# A nanobody against a Xanthomonadaceae HicB family protein

How can a nanobody cover a surface that is partly greasy helix and partly loop, with charged side chains mixed in? That is the problem at this site on a HicB family protein from Xanthomonadaceae. Nonpolar groups gain from being buried snugly, while polar groups need a partner or access to water.

Target sequence: MNVRPIAKPPGLAIGSLSVGVAEQDGHFYAEVPPLGRLSGSSLEGLAAAVSDALQAFQERGRALEANELERALEVAHKHRRESLARLAQHATLETAREHRVAALRYAVLVLLFMPLLKQSAPAWRLGR

Starting nanobody: EVQLVESGGGLVQAGGSLRLSCVASGIDLTGLILAWYRQPPGNERDWVATIFLGITKYADSVKGRFTVSRDNAKNTLYLQMNSLEPEDTATYYCWDIIRGIWGQGTLVTVSS

Predicted starting complex, target first:
Amino acid sequence: MNVRPIAKPPGLAIGSLSVGVAEQDGHFYAEVPPLGRLSGSSLEGLAAAVSDALQAFQERGRALEANELERALEVAHKHRRESLARLAQHATLETAREHRVAALRYAVLVLLFMPLLKQSAPAWRLGR
Amino acid sequence: EVQLVESGGGLVQAGGSLRLSCVASGIDLTGLILAWYRQPPGNERDWVATIFLGITKYADSVKGRFTVSRDNAKNTLYLQMNSLEPEDTATYYCWDIIRGIWGQGTLVTVSS
């Protein structure tokens, strides 16, 4: 597989959720450290892989930290919006690629967040 | 300003059907993560259903009876409720997960 490696930060923030993503030759990839590397031949295929991996993780009695997920999702949402604005201002291959990456990272984080919706009385929110 | 408005609630006999709507204004629906919750009288809000990227999730108590869908042209999230039971009696809310915003709710009463 000719997958360009997902760049990782040189340091590791304790308790931080770090989600890497890539799109190459019509394939979609996500690196979610507690879940590993996931892929699909479509966005829906990647979504299914992420959903399945998260379910297996939870069936082993483990959970992603809710506050870190909420923070990561808020940041990813902002980056998605900002990259879309840059693309609208200057439509180039680089700005299009930046937006696609931001949108993909956002989508993966949404999928990771969906199981938290099973909680009654939601005490969490992603921002205001 | 983002606003969520639920509608479609009412009184229905057991076994009947209703379709609830949640109209979002002030934001593009493609940037929203919306879910349906319900609050039975005297109880906490419980999750009902979510849809994103072809992934749908339902609470076990409604699976097979409720269907969530969205119409991006109308900026609207739907909850189709079939085979209603008295235990489905609740105020139903749509929820903007990103902003932590609830609508005002729409009351569904299912009589036996």

All structures and binding outcomes here are computed predictions, not measurements. Numbering runs sequentially along each chain, without an antibody scheme. Swaps are always in the binder, and each variant is compared with the parent sequence, meaning the best design so far.

## CDR1 and CDR2 against the helices

How do G31A, F52D and L53F together affect binding? Predicted binding is greatly impaired. In the parent sequence, CDR1's Gly31 hydrogen-bonds through its backbone to target Tyr106. In CDR2, Phe52 covers target Ala107, Val110, Leu111 and Met114, while Leu53 only grazes the helices. The variant has no reliable placement, so its contacts are unknown.

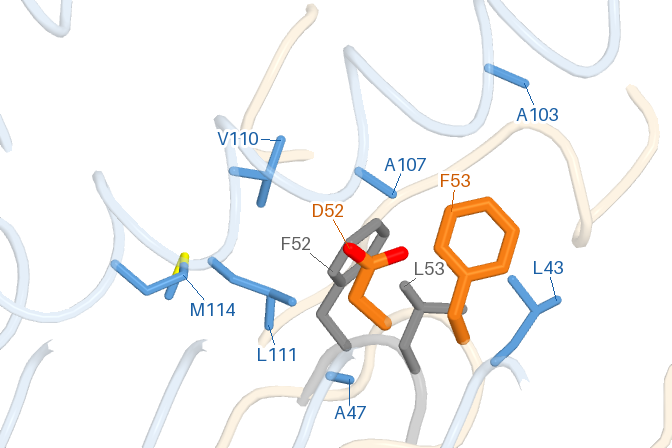
F52D and L53F near target Ala47, Ala107, Val110, Leu111 and Met114, with old side chains gray, new ones orange and target residues blue. Here and below, any dashes link polar atoms that lie close in one sampled model; the description keeps to bonds found in a majority of the models.

With just G31A and F52D, is binding tightened or loosened? Greatly loosened, the prediction suggests, again without a dependable pose. The loss therefore does not require L53F. Putting a charged aspartate on a nonpolar patch is a likely cost, though G31A may contribute.

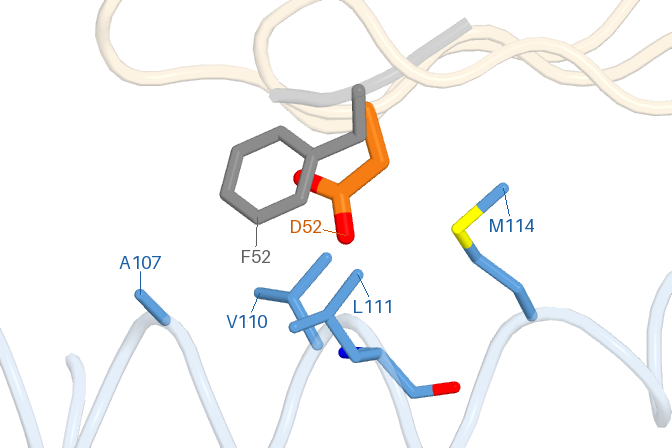
F52D, laid onto the parent's pose, beside target Ala107, Val110, Leu111 and Met114.

In the model, do G31T and I55W tighten or loosen the complex? They loosen the modelled complex greatly, leaving its arrangement uncertain. CDR2's Ile55 fits among target Ala47, Leu111 and Met114. Tryptophan may be too bulky there, but its effect cannot be separated from the threonine's.

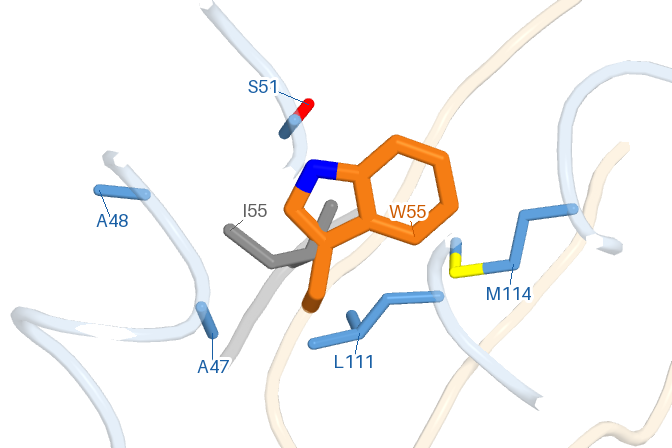
I55W, laid onto the parent's pose, beside target Ala47, Ser51, Leu111 and Met114.

What is the best estimate for G31H with I55L? Binding weakens, by this estimate, and no trustworthy pose emerges. Leucine matches isoleucine in size but branches farther from the backbone, so shape could matter at 55. So could the polar histidine at 31.

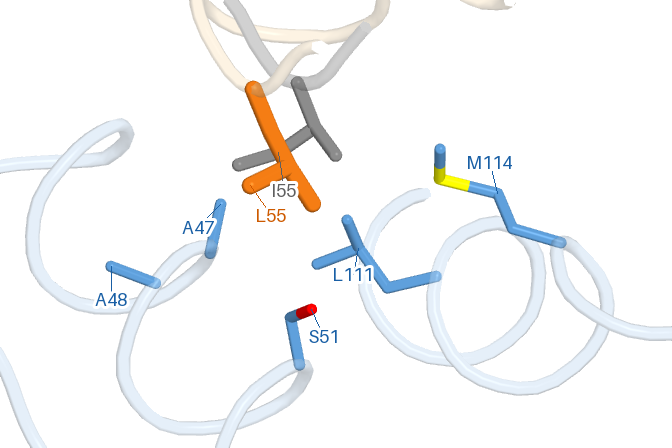
I55L beside target Ala47, Ala48, Ser51, Leu111 and Met114.

## CDR3 and the target's loop

Is the binder improved by L53F with I98P? It appears not; predicted binding worsens sharply, and the model cannot place the variant. CDR3's Ile98 rests against target His77. Proline would shorten that reach and constrain the backbone, while phenylalanine adds bulk at 53. Either could be responsible.

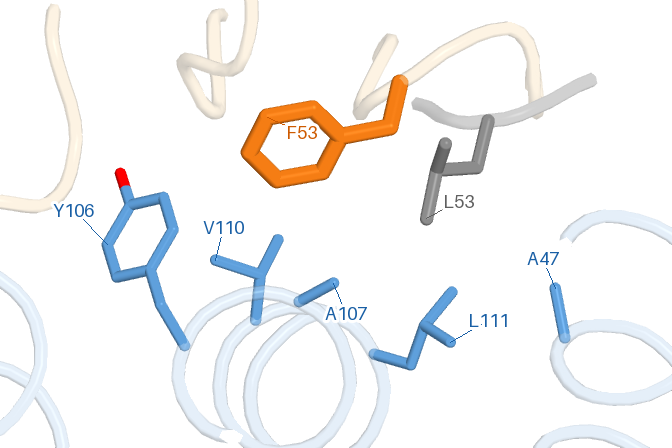
L53F, laid onto the parent's pose, near target Ala47, Tyr106, Ala107 and Leu111.

What do W95I and R99Q do to binding? They impair it in the prediction, with no settled pose. CDR3's Trp95 lies against Pro122 and Trp124 in the target's loop, whereas Arg99 only brushes target His77. Losing the broad aromatic face is the likelier cost, although neither swap is tested alone.

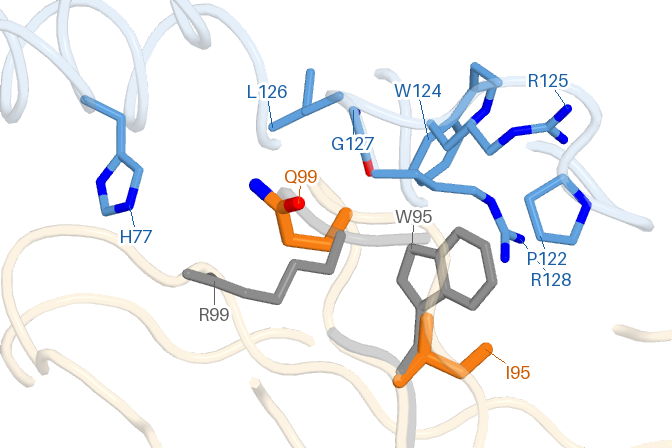
R99Q and W95I, laid onto the parent's pose, near target His77, Pro122, Trp124 and Arg125.

With L53I, I97F and G100N, is binding tighter or looser? Looser, by the look of the prediction. Of the original residues, only CDR3's Ile97 makes substantial contact, meeting target Phe113, Leu117 and Trp124; Gly100 skims target Arg125 and Arg128. Without a credible pose, the contacts cannot explain the loss.

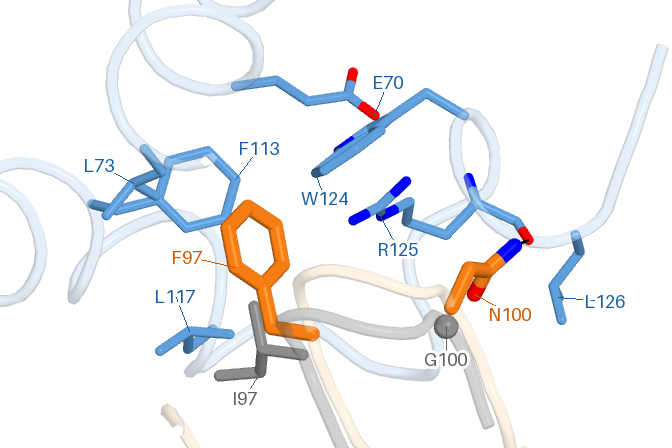
I97F and G100N near target Leu73, Phe113, Leu117, Trp124 and Arg125.

## The helical face

In the model, what do G31F and I55V do to the complex? They tighten the modelled complex, and this variant becomes the parent sequence. Phe31 lies against target Ala103, Tyr106 and Ala107, in place of glycine's backbone hydrogen bond. Val55 keeps isoleucine's partners and adds target Ser51. The ring plausibly buries more surface while valine fits neatly, but the gain belongs to the pair.

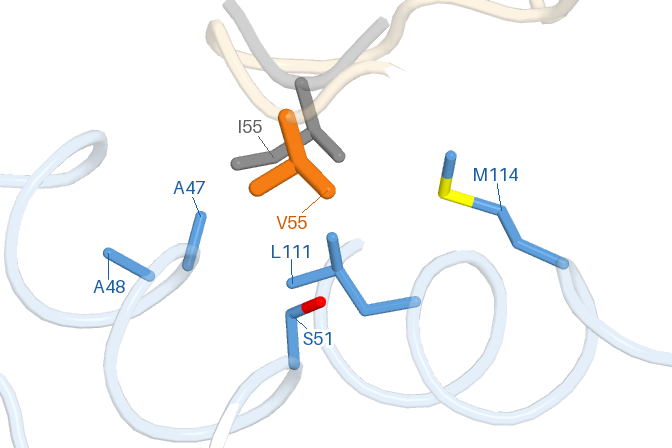
I55V beside target Ala47, Ala48, Ser51, Leu111 and Met114.

Would you expect F52Y with L53K to strengthen, weaken or preserve binding? It weakens greatly, by the computed estimate, and the pose becomes unreliable. Tyrosine brings a hydroxyl to Phe52's nonpolar patch, and lysine brings a charge where Leu53 now touches target Ala47. Either group may be costly to remove from water.

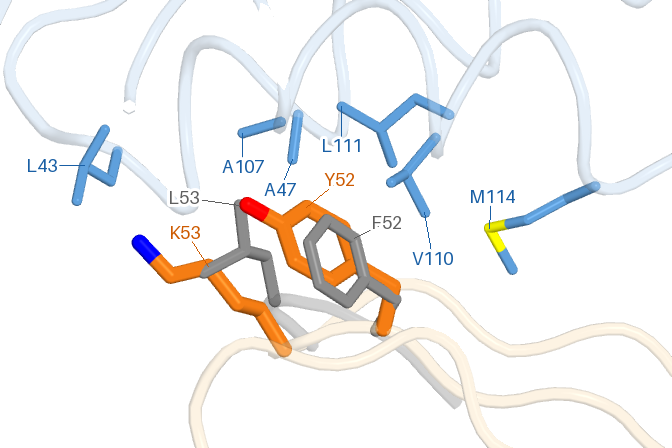
F52Y and L53K, laid onto the parent's pose, near target Leu43, Ala47, Val110, Leu111 and Met114.

Is the binder improved by L53M with I97A? Apparently not; predicted binding is much worse, with no clear placement. Methionine keeps position 53 nonpolar but is more flexible than leucine. Alanine removes most of the side chain that meets target Leu117 and Trp124, which could leave a gap.

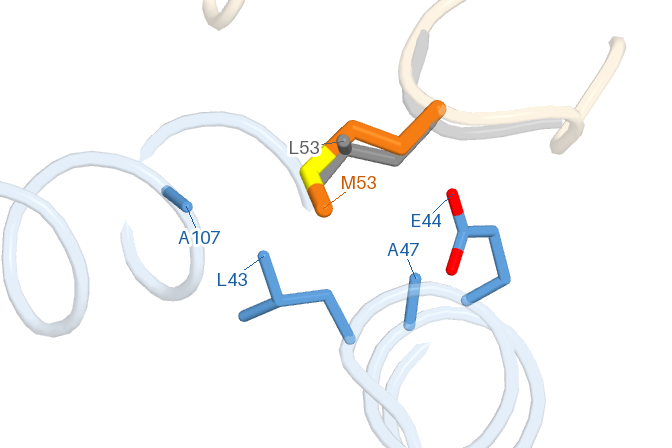
L53M near target Leu43, Glu44, Ala47 and Ala107.

## Around target Met114 and Leu117

How does binding respond to V55P with I97F? It is severely impaired in the prediction, and the model finds no convincing arrangement. Proline could distort CDR2 where Val55 meets the helices, while phenylalanine asks for more room beside target Leu117 and Trp124. This variant alone cannot separate the two.

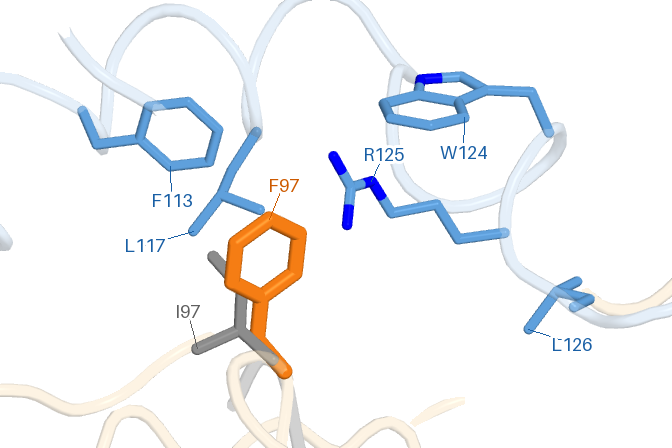
I97F near target Phe113, Leu117, Trp124 and Leu126.

With K57Q and I97F, is binding tightened or loosened? Tightened, the prediction suggests, and both swaps join the parent sequence. In CDR2, neutral Gln57 settles against target Met114, which lysine only grazed. Phe97 touches target Leu73, Phe113, Leu117 and Leu126, where isoleucine met Leu117 and Trp124. Binder Trp95 gains target Leu117, while binder Ile98 loses target Leu73.

A phenyl ring can evidently fit at 97. The two earlier losses with I97F therefore probably owe more to its companion swaps, V55P among them.

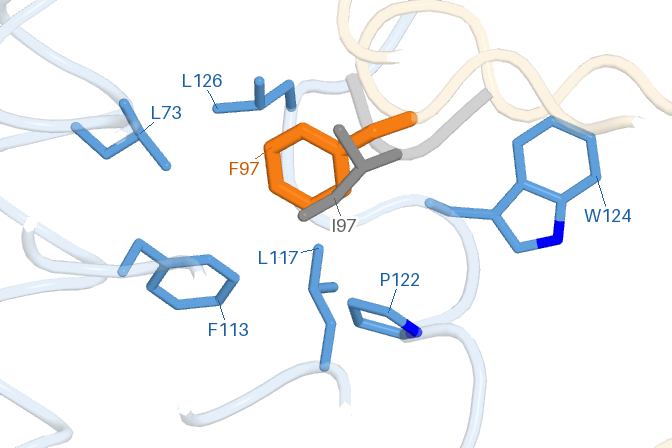
I97F among target Leu73, Phe113, Leu117, Trp124 and Leu126.

Do F52N, V55I and R99Y tighten or loosen the modelled complex? They loosen it greatly, leaving no dependable pose. Position 55 merely regains its starting residue, and Arg99 has no lasting contact to lose. Suspicion falls on the small, polar asparagine at 52, in keeping with the aspartate and tyrosine variants, though none isolates that position.

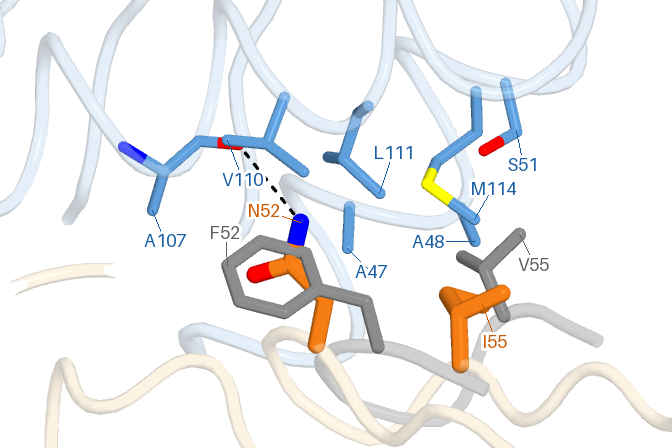
F52N and V55I beside target Ala47, Ser51, Val110, Leu111 and Met114.

## The edges of the interface

What is the best estimate for I98L with G100D? Binding weakens, by this estimate. Leu98 keeps target His77 and Tyr106 but trades Leu126 for Leu73. Asp100 reaches target Arg125, where glycine only brushed Trp124. The opposite charges look attractive, and the contacts do not readily explain the loss.

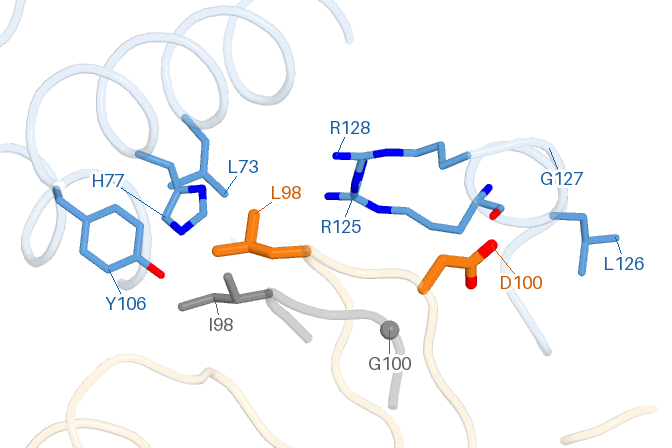
I98L and G100D near target Leu73, His77, Tyr106, Arg125 and Leu126.

Is the binder improved by I33P, G54S and R99H? It appears so; predicted binding strengthens greatly, and all three are carried forward. CDR1's Pro33 keeps isoleucine's contact with target Val110. CDR2's Ser54 touches target Glu44 and hydrogen-bonds to its backbone, where glycine had no steady partner. His99 only skims target Arg125, and binder Phe31 gains a backbone hydrogen bond to target Tyr106. A stiffer CDR1 and a new polar anchor are plausible reasons, but no swap earns the credit alone.

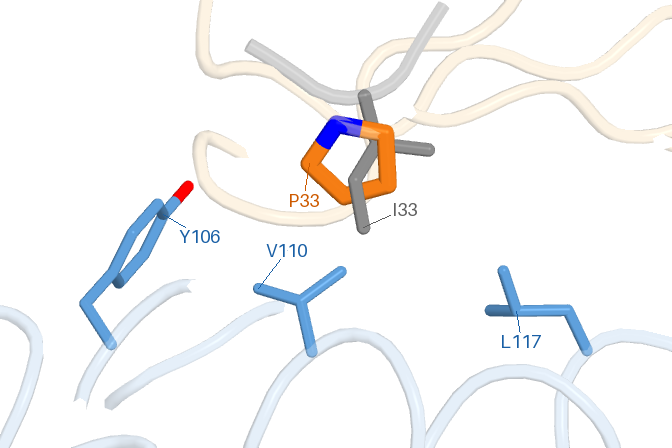
I33P near target Tyr106, Val110 and Leu117.

What becomes of binding with F97W and I98V? Predicted binding is impaired. Trp97 keeps target Leu117 and Trp124, but loses Leu73 and Phe113, which Phe97 touches in the parent sequence. Val98 keeps target His77 and Leu126, loses Tyr106, and forms backbone hydrogen bonds with Leu126 and Gly127. Those bonds apparently do not repay the lost side-chain packing.

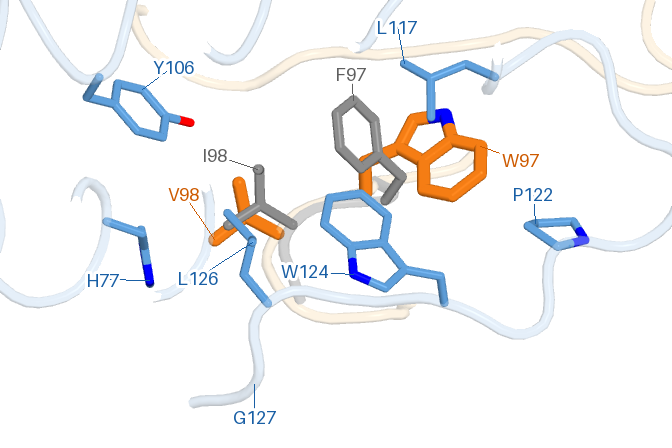
F97W and I98V near target His77, Tyr106, Leu117, Trp124, Leu126 and Gly127.

## What this target wants

The best design carries G31F, I33P, G54S, I55V, K57Q, I97F and R99H. It is predicted to bind far better than the start, with a confidently modelled interface.

Final nanobody: EVQLVESGGGLVQAGGSLRLSCVASGIDLTFLPLAWYRQPPGNERDWVATIFLSVTQYADSVKGRFTVSRDNAKNTLYLQMNSLEPEDTATYYCWDFIHGIWGQGTLVTVSS

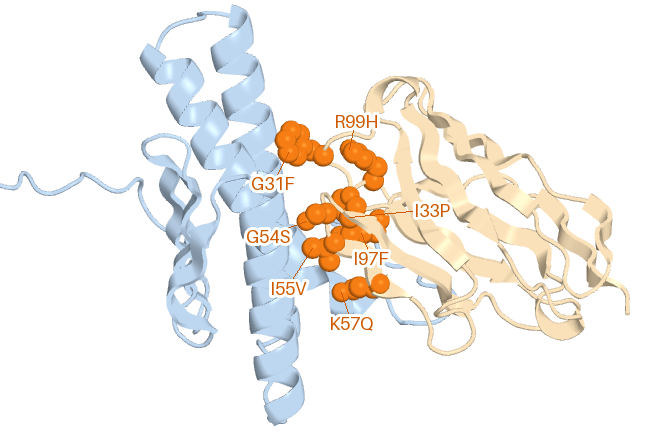
The whole final complex, with the target pale blue, the binder pale orange and side chains that differ from the start as orange spheres.

On the helices, the predictions favor closely fitted nonpolar side chains. Binder Phe52 covers target Ala107, Val110, Leu111 and Met114, flanked by Leu53 and the compact, branched Val55. Binder Pro33 meets target Val110, and Phe31 ends up against target Leu43 and Arg80 while its backbone bonds to Tyr106. Neutral polar residues suit the edges, with binder Ser54 at target Glu44 and Gln57 at Met114.

Toward the loop, the predictions favor aromatic rings at binder positions 95 and 97, with Trp95 and Phe97 sharing target Leu117 and Trp124, and isoleucine at 98. The framework contributes too, though it is never varied here. Its Tyr37 hydrogen-bonds to the backbone of target Leu117, its Arg45 pairs backbones with Ala121, its Trp47 covers Leu117 and Lys118, and its Trp102 meets Pro122.

Since every variant combines swaps, the cautions are inferences. The predictions argue against polar or charged groups at 52, replacing Leu53 or Ile98, tryptophan or proline at 55, shrinking Trp95, and going as small as alanine or as large as tryptophan at 97.